# Designing a minibinder for a bacterial spore coat protein U/FanG domain

The target is a bacterial spore coat protein U/FanG domain-containing protein.

Target sequence: MDRRGKSCRRTGAVCLAALFAMAAWTPDAGAATATSPFTVTGTVTAMCTIATTGISFTYDPVVANASANALAIGGTVTIACTKGSAPSIGLDNGLHPGAASAGPRAMRLGATTNYLGYDIYWPGTTTSWTIAAPYVPSAPASKAARTFNMDGAAIAGQDVAVGSYTDTVTATVNF

Starting minibinder: QPKFEPFAHDKGRRYFKSDKGTLIIDEDGNGSLNLAPSLSKEERQEVIKEAREIIRKAKEEAKKQ

Folding the sequences together gives this model.
Amino acid sequence: MDRRGKSCRRTGAVCLAALFAMAAWTPDAGAATATSPFTVTGTVTAMCTIATTGISFTYDPVVANASANALAIGGTVTIACTKGSAPSIGLDNGLHPGAASAGPRAMRLGATTNYLGYDIYWPGTTTSWTIAAPYVPSAPASKAARTFNMDGAAIAGQDVAVGSYTDTVTATVNF
Amino acid sequence: QPKFEPFAHDKGRRYFKSDKGTLIIDEDGNGSLNLAPSLSKEERQEVIKEAREIIRKAKEEAKKQ
Repeated sequence: MDRRGKSCRRTGAVCLAALFAMAAWTPDAGAATATSPFTVTGTVTAMCTIATTGISFTYDPVVANASANALAIGGTVTIACTKGSAPSIGLDNGLHPGAASAGPRAMRLGATTNYLGYDIYWPGTTTSWTIAAPYVPSAPASKAARTFNMDGAAIAGQDVAVGSYTDTVTATVNF
Repeated sequence: QPKFEPFAHDKGRRYFKSDKGTLIIDEDGNGSLNLAPSLSKEERQEVIKEAREIIRKAKEEAKKQ
């Protein structure tokens, strides 16, 4: 089939070229696989923590604070909130709102009817910090704690008795 | 530039004085400040900034106890 069958018209050559061409153009056969996607869901809830320091005043009605406010400096509110939440921070009016000759907040001398008027302001301002006028920081870029100045003033010109005055203010973060 | 200098320490309170004001830091680390009269707005901000730094350092010292 001899040698003349190789006339051979080059069936082998055509097949060889076809085999070579098929081998060059065919991708590798991999292992058979089957897949099934499924949905996974999750919910991240908003949460905030809040912590405060105290604030204090030293008040001299006769000399230093006859015509100038006494300042409280270095008080802070610290919050840590879920990234992208919308916190706002309110301070209540204290225990004795409107009780002093100035205000709007008042510290009390013991159980007496003697009051020293003061206020607390938004960070870096003289805007009264209240529940009705809360401080709204930027949206949290992360869950990291952020600390804000909580400064105040005891109002000049009050005629107040000597002694130790106190009040209690509650800070609330809404988120 | 005027700097607060310590001048008394009594019952856990620290007393600082400059020609621009008087700073008292109580036993809890809370600061009270009386500014000198007739400070400009810029002078007030500068004194408050100095006072805040002193208070920050005092609070850090208290945490190390």

Every structure here is predicted, and every binding outcome is computed from those predicted interfaces rather than measured.

## 1. A58->V

Binder A58 sits in the helix and has no steady target contact. What does a larger, branched side chain do here?

Prediction: Affinity is higher, and this variant becomes the reference. V58 makes no steady contact either. Binder I48 shifts from target I73 to L71, and binder R52 loses its hydrogen bond to target N149. These changes do not clearly explain the gain.

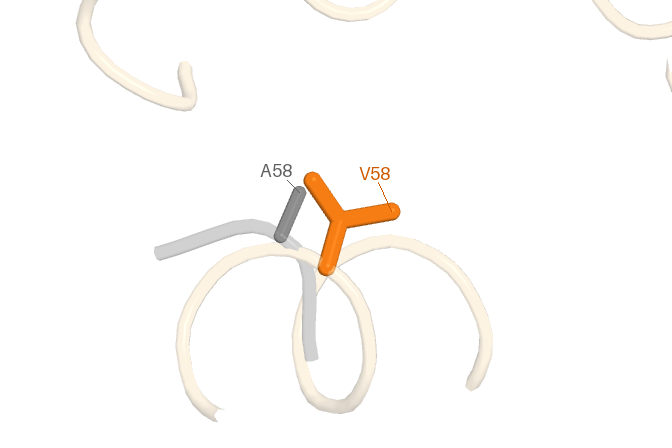
A58->V, with no target residue near enough to draw; close-ups show old side chains gray, new ones orange and target residues blue. Each close-up shows one of several predicted models, with close polar atoms joined by dashes; some don't hold up in repeat predictions, and the text doesn't count them.

## 2. P6->L/I24->H/I55->V/K59->R

Binder P6, in strand 1, has no steady target contact, while I24, in strand 3, rests against target T58. In the helix, I55 touches target I73 and G74, and K59 hydrogen-bonds to the G74 backbone. How does this combination fare?

Prediction: Modelled affinity rises, and all four mutations carry forward. L6 stays off the interface, H24 only grazes target T58, and V55 keeps just G74. R59 retains the backbone bond and adds packing against target T53. Elsewhere, binder N30 gains a hydrogen bond to target S56, I48 regains target I73, and N34 stops touching target A64. The added contacts may help, but no single mutation can take the credit.

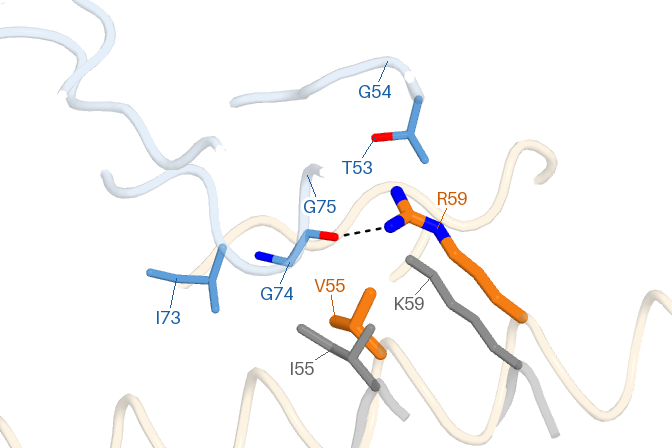
K59->R and I55->V beside target T53, I73 and G74.

## 3. L33->K/L35->D/I48->V/R52->Q

In binder strand 4, L33 pairs backbones with target L71 and touches L71 and I73, while L35 touches L71. From the helix, I48 covers both target residues, and R52 lies against target I73 and N149, forming a salt bridge with D151. What happens when all four change?

Prediction: Affinity is far lower, and the model cannot place the binder reliably. Putting charges against a hydrophobic patch and removing the salt bridge are both plausible causes.

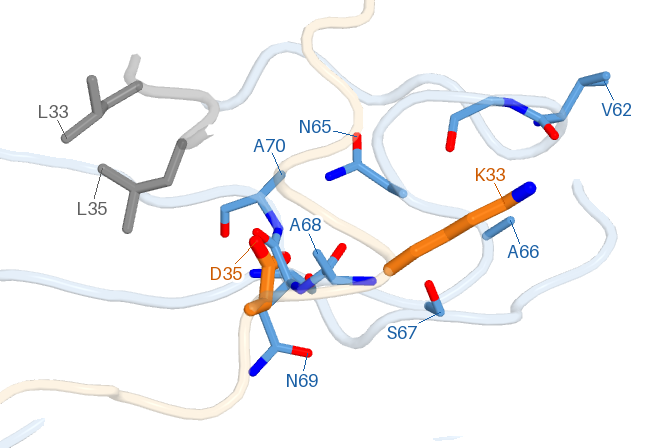
L33->K and L35->D overlaid on the reference pose, near target N65, N69 and A70.

## 4. L33->P

Binder L33 meets target L71 through both backbone and side chain. Can proline stand in?

Prediction: This mutation alone gives much lower computed affinity, with no dependable binding pose. Proline lacks a backbone NH and fits poorly in a strand, so it probably disrupts the pairing as well as leucine's packing.

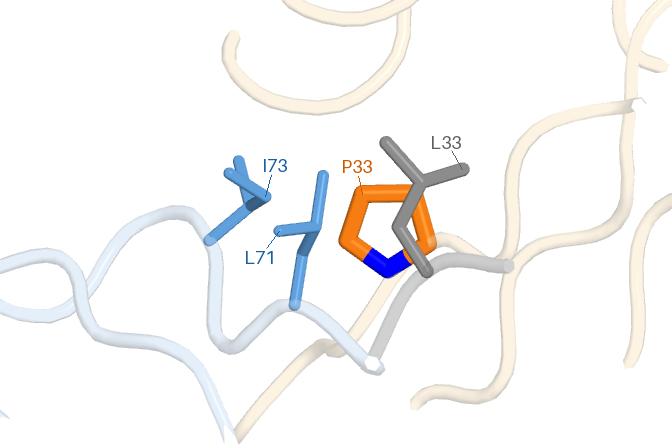
L33->P overlaid on the reference pose, with target L71 and I73.

## 5. D28->N

Binder D28 lies in a loop without steady target contact. Does its charge matter?

Prediction: Affinity is essentially unchanged, and the reference keeps D28. N28 also stays clear of the target, which likely explains the indifference.

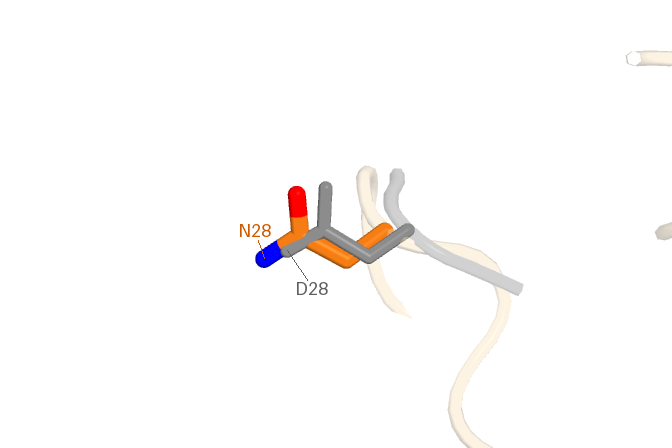
D28->N, with no target residue close enough to show.

## 6. N30->F/S32->L/I48->M/R52->H

In binder strand 4, N30 lies along target G54, I55 and S56, hydrogen-bonding to S56. S32 touches target F57 and hydrogen-bonds to T58. Binder I48 covers target L71 and I73, and R52 pairs with target D151. Would a more hydrophobic face suit the target?

Prediction: Modelled affinity drops sharply, and the binder's position becomes uncertain. Phenylalanine and leucine may crowd the strand and cannot make the side-chain hydrogen bonds. Histidine, shorter and mostly neutral, is unlikely to keep the salt bridge.

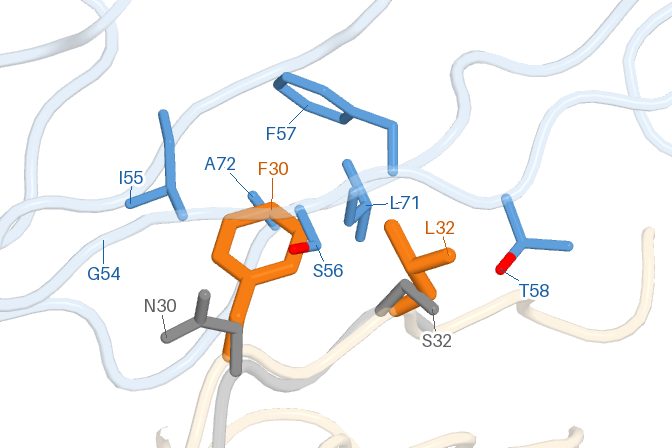
S32->L and N30->F overlaid on the reference pose, along target G54 to T58.

## 7. S32->D/R52->S/V55->R/R59->H

Binder S32 sits against target F57 and T58. Along the helix, R52 reaches target D151, V55 touches target G74, and R59 contacts target T53 and G74. What comes of redistributing charge?

Prediction: The variant has far lower affinity and no reliable pose. Aspartate may be costly to bury beside target F57, and an arginine at binder position 55 may be unable to replace the one at 52.

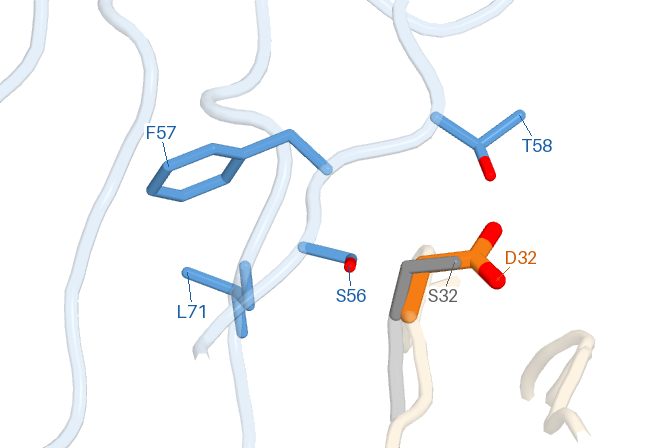
S32->D overlaid on the reference pose, near target S56, F57 and T58.

## 8. V55->I

Binder V55 rests on target G74. How much does restoring the original isoleucine, one carbon larger, matter?

Prediction: A great deal, for computed affinity is much lower. Binder I55 touches target I73 instead of G74. Binder R52 regains its hydrogen bond to target N149, but N30 loses its bond to target S56. The extra bulk may shift how the helix sits, which suggests that valine contributed to variant 2's gain.

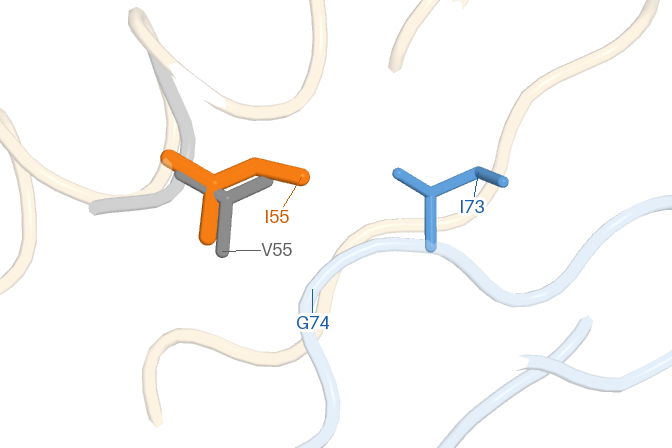
V55->I beside target I73 and G74.

## 9. D26->A/N30->H/S32->G/I48->N

Binder D26, in strand 3, and N30 both hydrogen-bond to target S56. Binder S32 bonds to target T58, and I48 covers target L71 and I73. How does the interface respond to replacing them?

Prediction: Affinity falls steeply, leaving no well-defined complex. The bonds to target S56 are probably disrupted, glycine may loosen the strand, and asparagine is a poor match for hydrophobic neighbours.

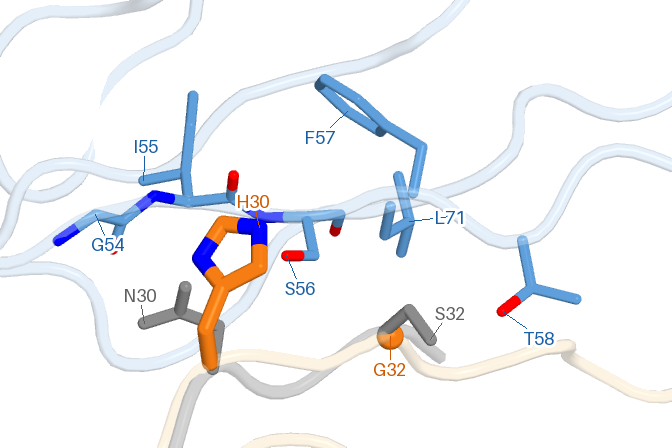
N30->H and S32->G overlaid on the reference pose, along target G54 to T58.

## 10. L33->V/I48->L/A51->L/R59->A

Binder L33 and I48 share target L71 and I73, while A51, in the helix, just brushes I73. Binder R59 contacts target T53 and G74. Are these hydrophobic substitutions tolerated?

Prediction: Much lower affinity results, and the docking is uncertain. The patch may need particular shapes as well as hydrophobicity, though losing arginine's backbone bond could also be responsible.

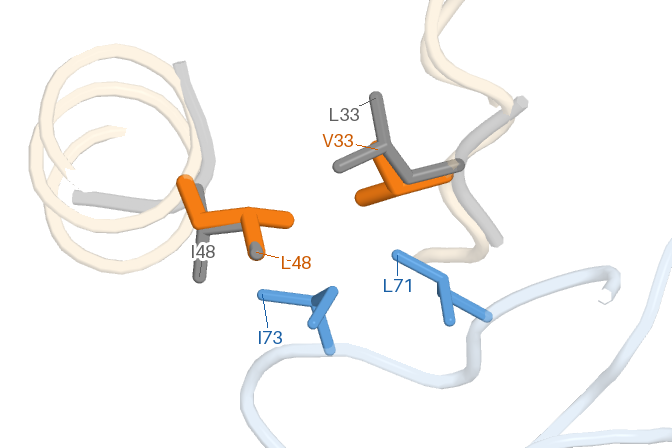
L33->V and I48->L overlaid on the reference pose, with target L71 and I73.

## 11. H24->N/N34->Y/I48->E/R59->N

Binder H24 grazes target T58, and N34, in strand 4, hydrogen-bonds to the T58 backbone and to target N65. Binder I48 touches target L71 and I73, and R59 reaches target T53 and G74. What do these polar and aromatic replacements bring?

Prediction: They bring far lower affinity, without a trustworthy pose. Tyrosine is unlikely to reproduce asparagine's compact bonding, and glutamate would put a charge against the hydrophobic patch.

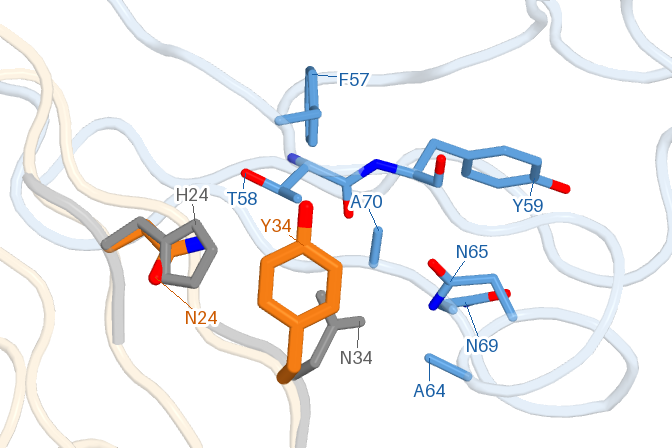
N34->Y and H24->N overlaid on the reference pose, near target T58, A64 and N65.

## 12. D26->N/L33->K/R52->M/V55->E

Binder D26 bonds to target S56, L33 touches target L71 and I73, R52 pairs with target D151, and V55 meets target G74. What if two charges go and two others arrive?

Prediction: Computed affinity is greatly reduced, and no convincing pose emerges. Methionine cannot form the salt bridge, while lysine and glutamate probably sit badly where nonpolar side chains were packed.

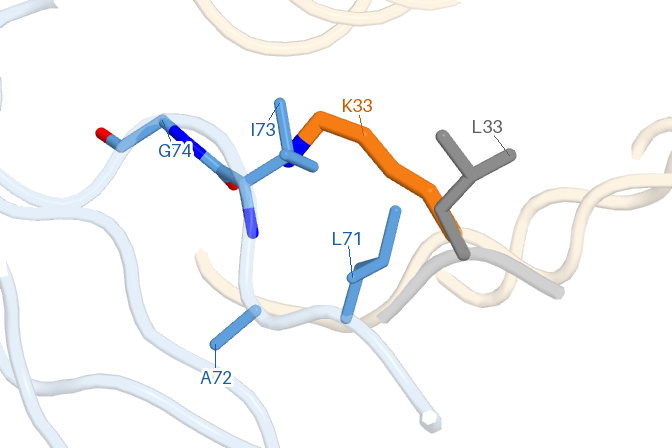
L33->K overlaid on the reference pose, beside target L71 to G74.

## 13. N30->D/L35->D/A51->M/R52->V

Binder N30 bonds to target S56, L35 touches target L71, A51 brushes target I73, and R52 pairs with target D151. How does a more acidic binder do?

Prediction: Its affinity is much lower, with the placement unresolved. Aspartate preserves the shape of binder N30, but at position 35 it replaces a hydrophobic contact with a charge. The missing arginine is another likely cost.

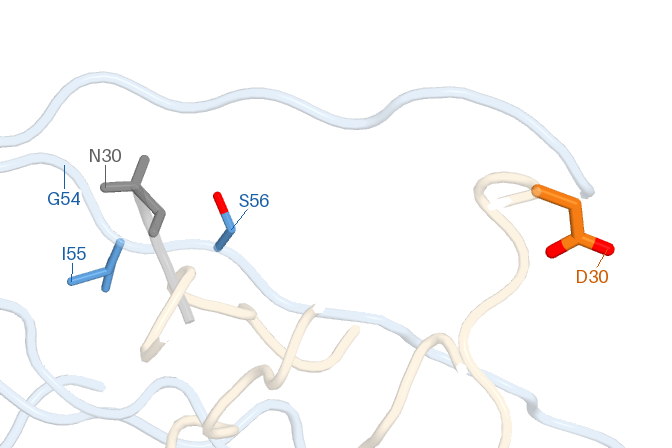
N30->D overlaid on the reference pose, with target G54, I55 and S56.

## 14. N30->Y/L35->M/A51->R/V55->G

Binder N30 lies along target G54 to S56, and L35 touches target L71. In the helix, A51 and V55 face target I73 and G74, respectively. What follows from changing their sizes?

Prediction: Modelled affinity ends up far lower, and the binder finds no clear position. Tyrosine and arginine may be too bulky, while glycine removes valine's packing and may weaken the helix.

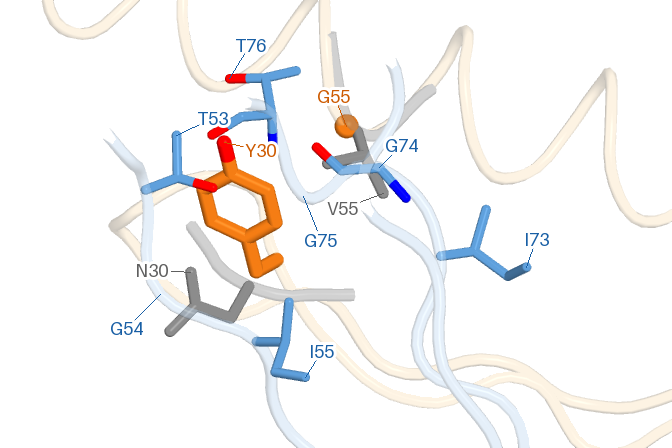
N30->Y and V55->G overlaid on the reference pose, near target G54, I55, I73 and G74.

## 15. A8->K/S32->A/K49->E/K63->A

Binder A8, in strand 1, and K49 and K63, in the helix, have no steady target contacts. Binder S32 touches target F57 and T58, hydrogen-bonding to T58. Where do these mutations leave affinity?

Prediction: It is higher, making this variant the new reference. A32 still packs against target F57 and T58 without the hydrogen bond, and the other three remain off the interface. A small side chain therefore seems sufficient at 32, although the gain could come from any of the mutations.

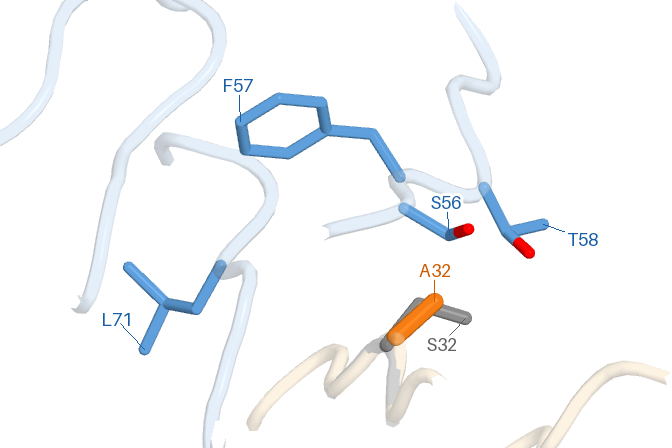
S32->A beside target S56, F57, T58 and L71.

## 16. N30->H/N34->Y/I48->V/R59->L

Binder N30 bonds to target S56, and N34 to target T58 and N65. Binder I48 covers target L71 and I73, and R59 bonds to the target G74 backbone. Can rings and aliphatic side chains serve instead?

Prediction: Affinity is far lower, with an unreliable pose. Hydrogen bonds are probably lost at both ends of the interface, and valine offers less cover for the hydrophobic patch.

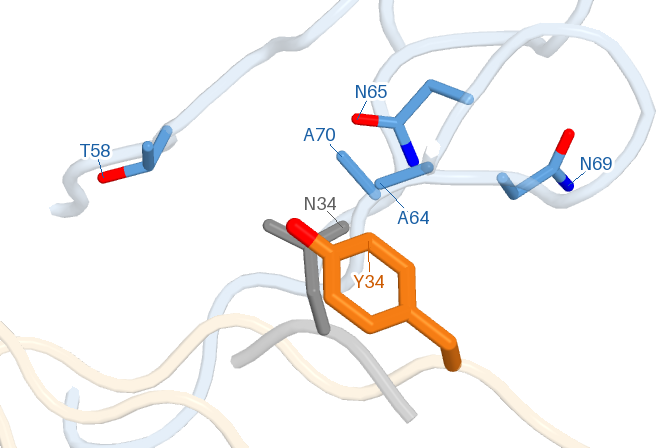
N34->Y near target T58, A64 and N65.

## 17. G31->P/I48->V/A51->L/R59->K

Binder G31, in strand 4, pairs backbones with target I73, which I48 and A51 also touch. Binder R59 contacts target T53 and G74. What effect does this set have?

Prediction: Computed affinity declines steeply, and the complex is poorly defined. Proline is the leading suspect because it would disturb strand pairing. Lysine at 59 made the backbone bond in the starting design, so it seems a less likely cause.

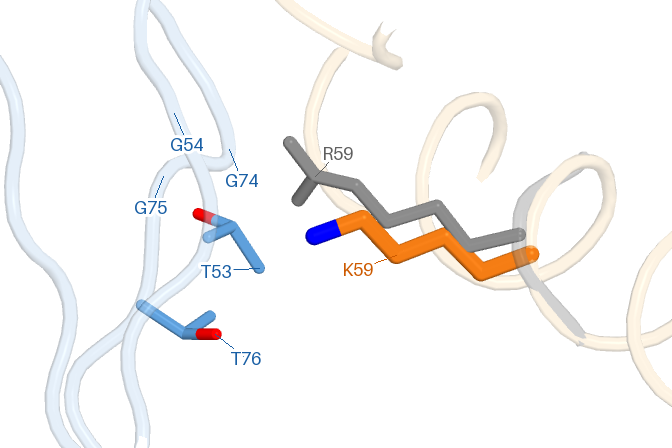
R59->K overlaid on the reference pose, near target T53, G74 and G75.

## 18. R52->Q

Binder R52 lies against target I73 and N149 and forms a salt bridge with D151. Is a neutral polar side chain enough?

Prediction: Affinity is much lower, and the pose can no longer be trusted. This isolated mutation suggests that arginine's charge and reach matter, consistent with the losses in every other variant that replaces it.

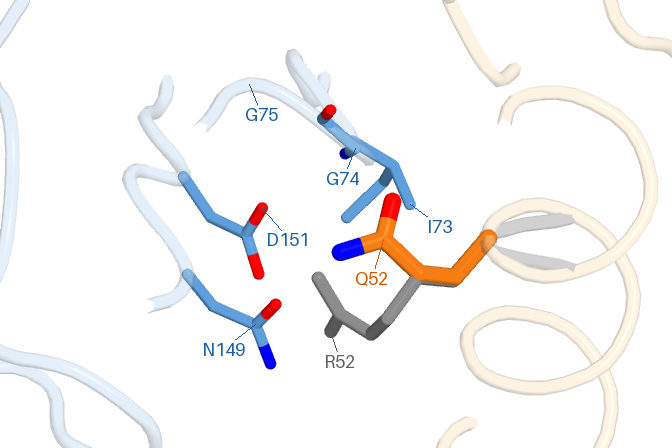
R52->Q overlaid on the reference pose, with target I73, N149 and D151.

## What the target wants from a binder

The best design is variant 15, which also carries the mutations of variants 1 and 2. Its predicted affinity is far higher than the starting design's, and its interface is modelled confidently.

Final sequence: QPKFELFKHDKGRRYFKSDKGTLHIDEDGNGALNLAPSLSKEERQEVIEEAREIVRKVREEAAKQ

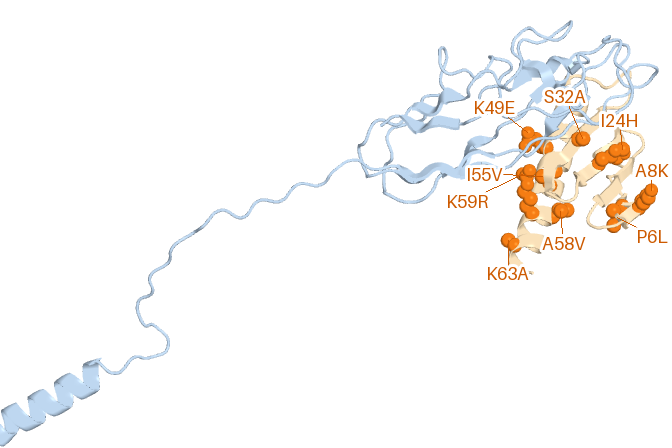
The final complex, with the target pale blue, the binder pale orange and side chains that differ from the start as orange spheres.

The predictions favor a binder strand that pairs through G31 and L33 with target I73 and L71, while binder L33, L35 and I48 cover that hydrophobic patch. Alongside it, they favor compact polar side chains: binder D26 and N30 for target S56, and N34 for target T58 and N65. Binder H24 also hydrogen-bonds to target T58 in the final model, and position 32 suits a small residue, alanine or serine.

On the helix, the predictions favor arginine at 52 for target D151 and valine over isoleucine at 55, against target G74. Binder R59 adds contact with target T53 and the G74 backbone.

They disfavor proline in the pairing strand and loss of R52. Charges on the hydrophobic patch and bulky residues at binder positions 30, 32, 34 and 51 also look best avoided, though that evidence comes only from combined mutations.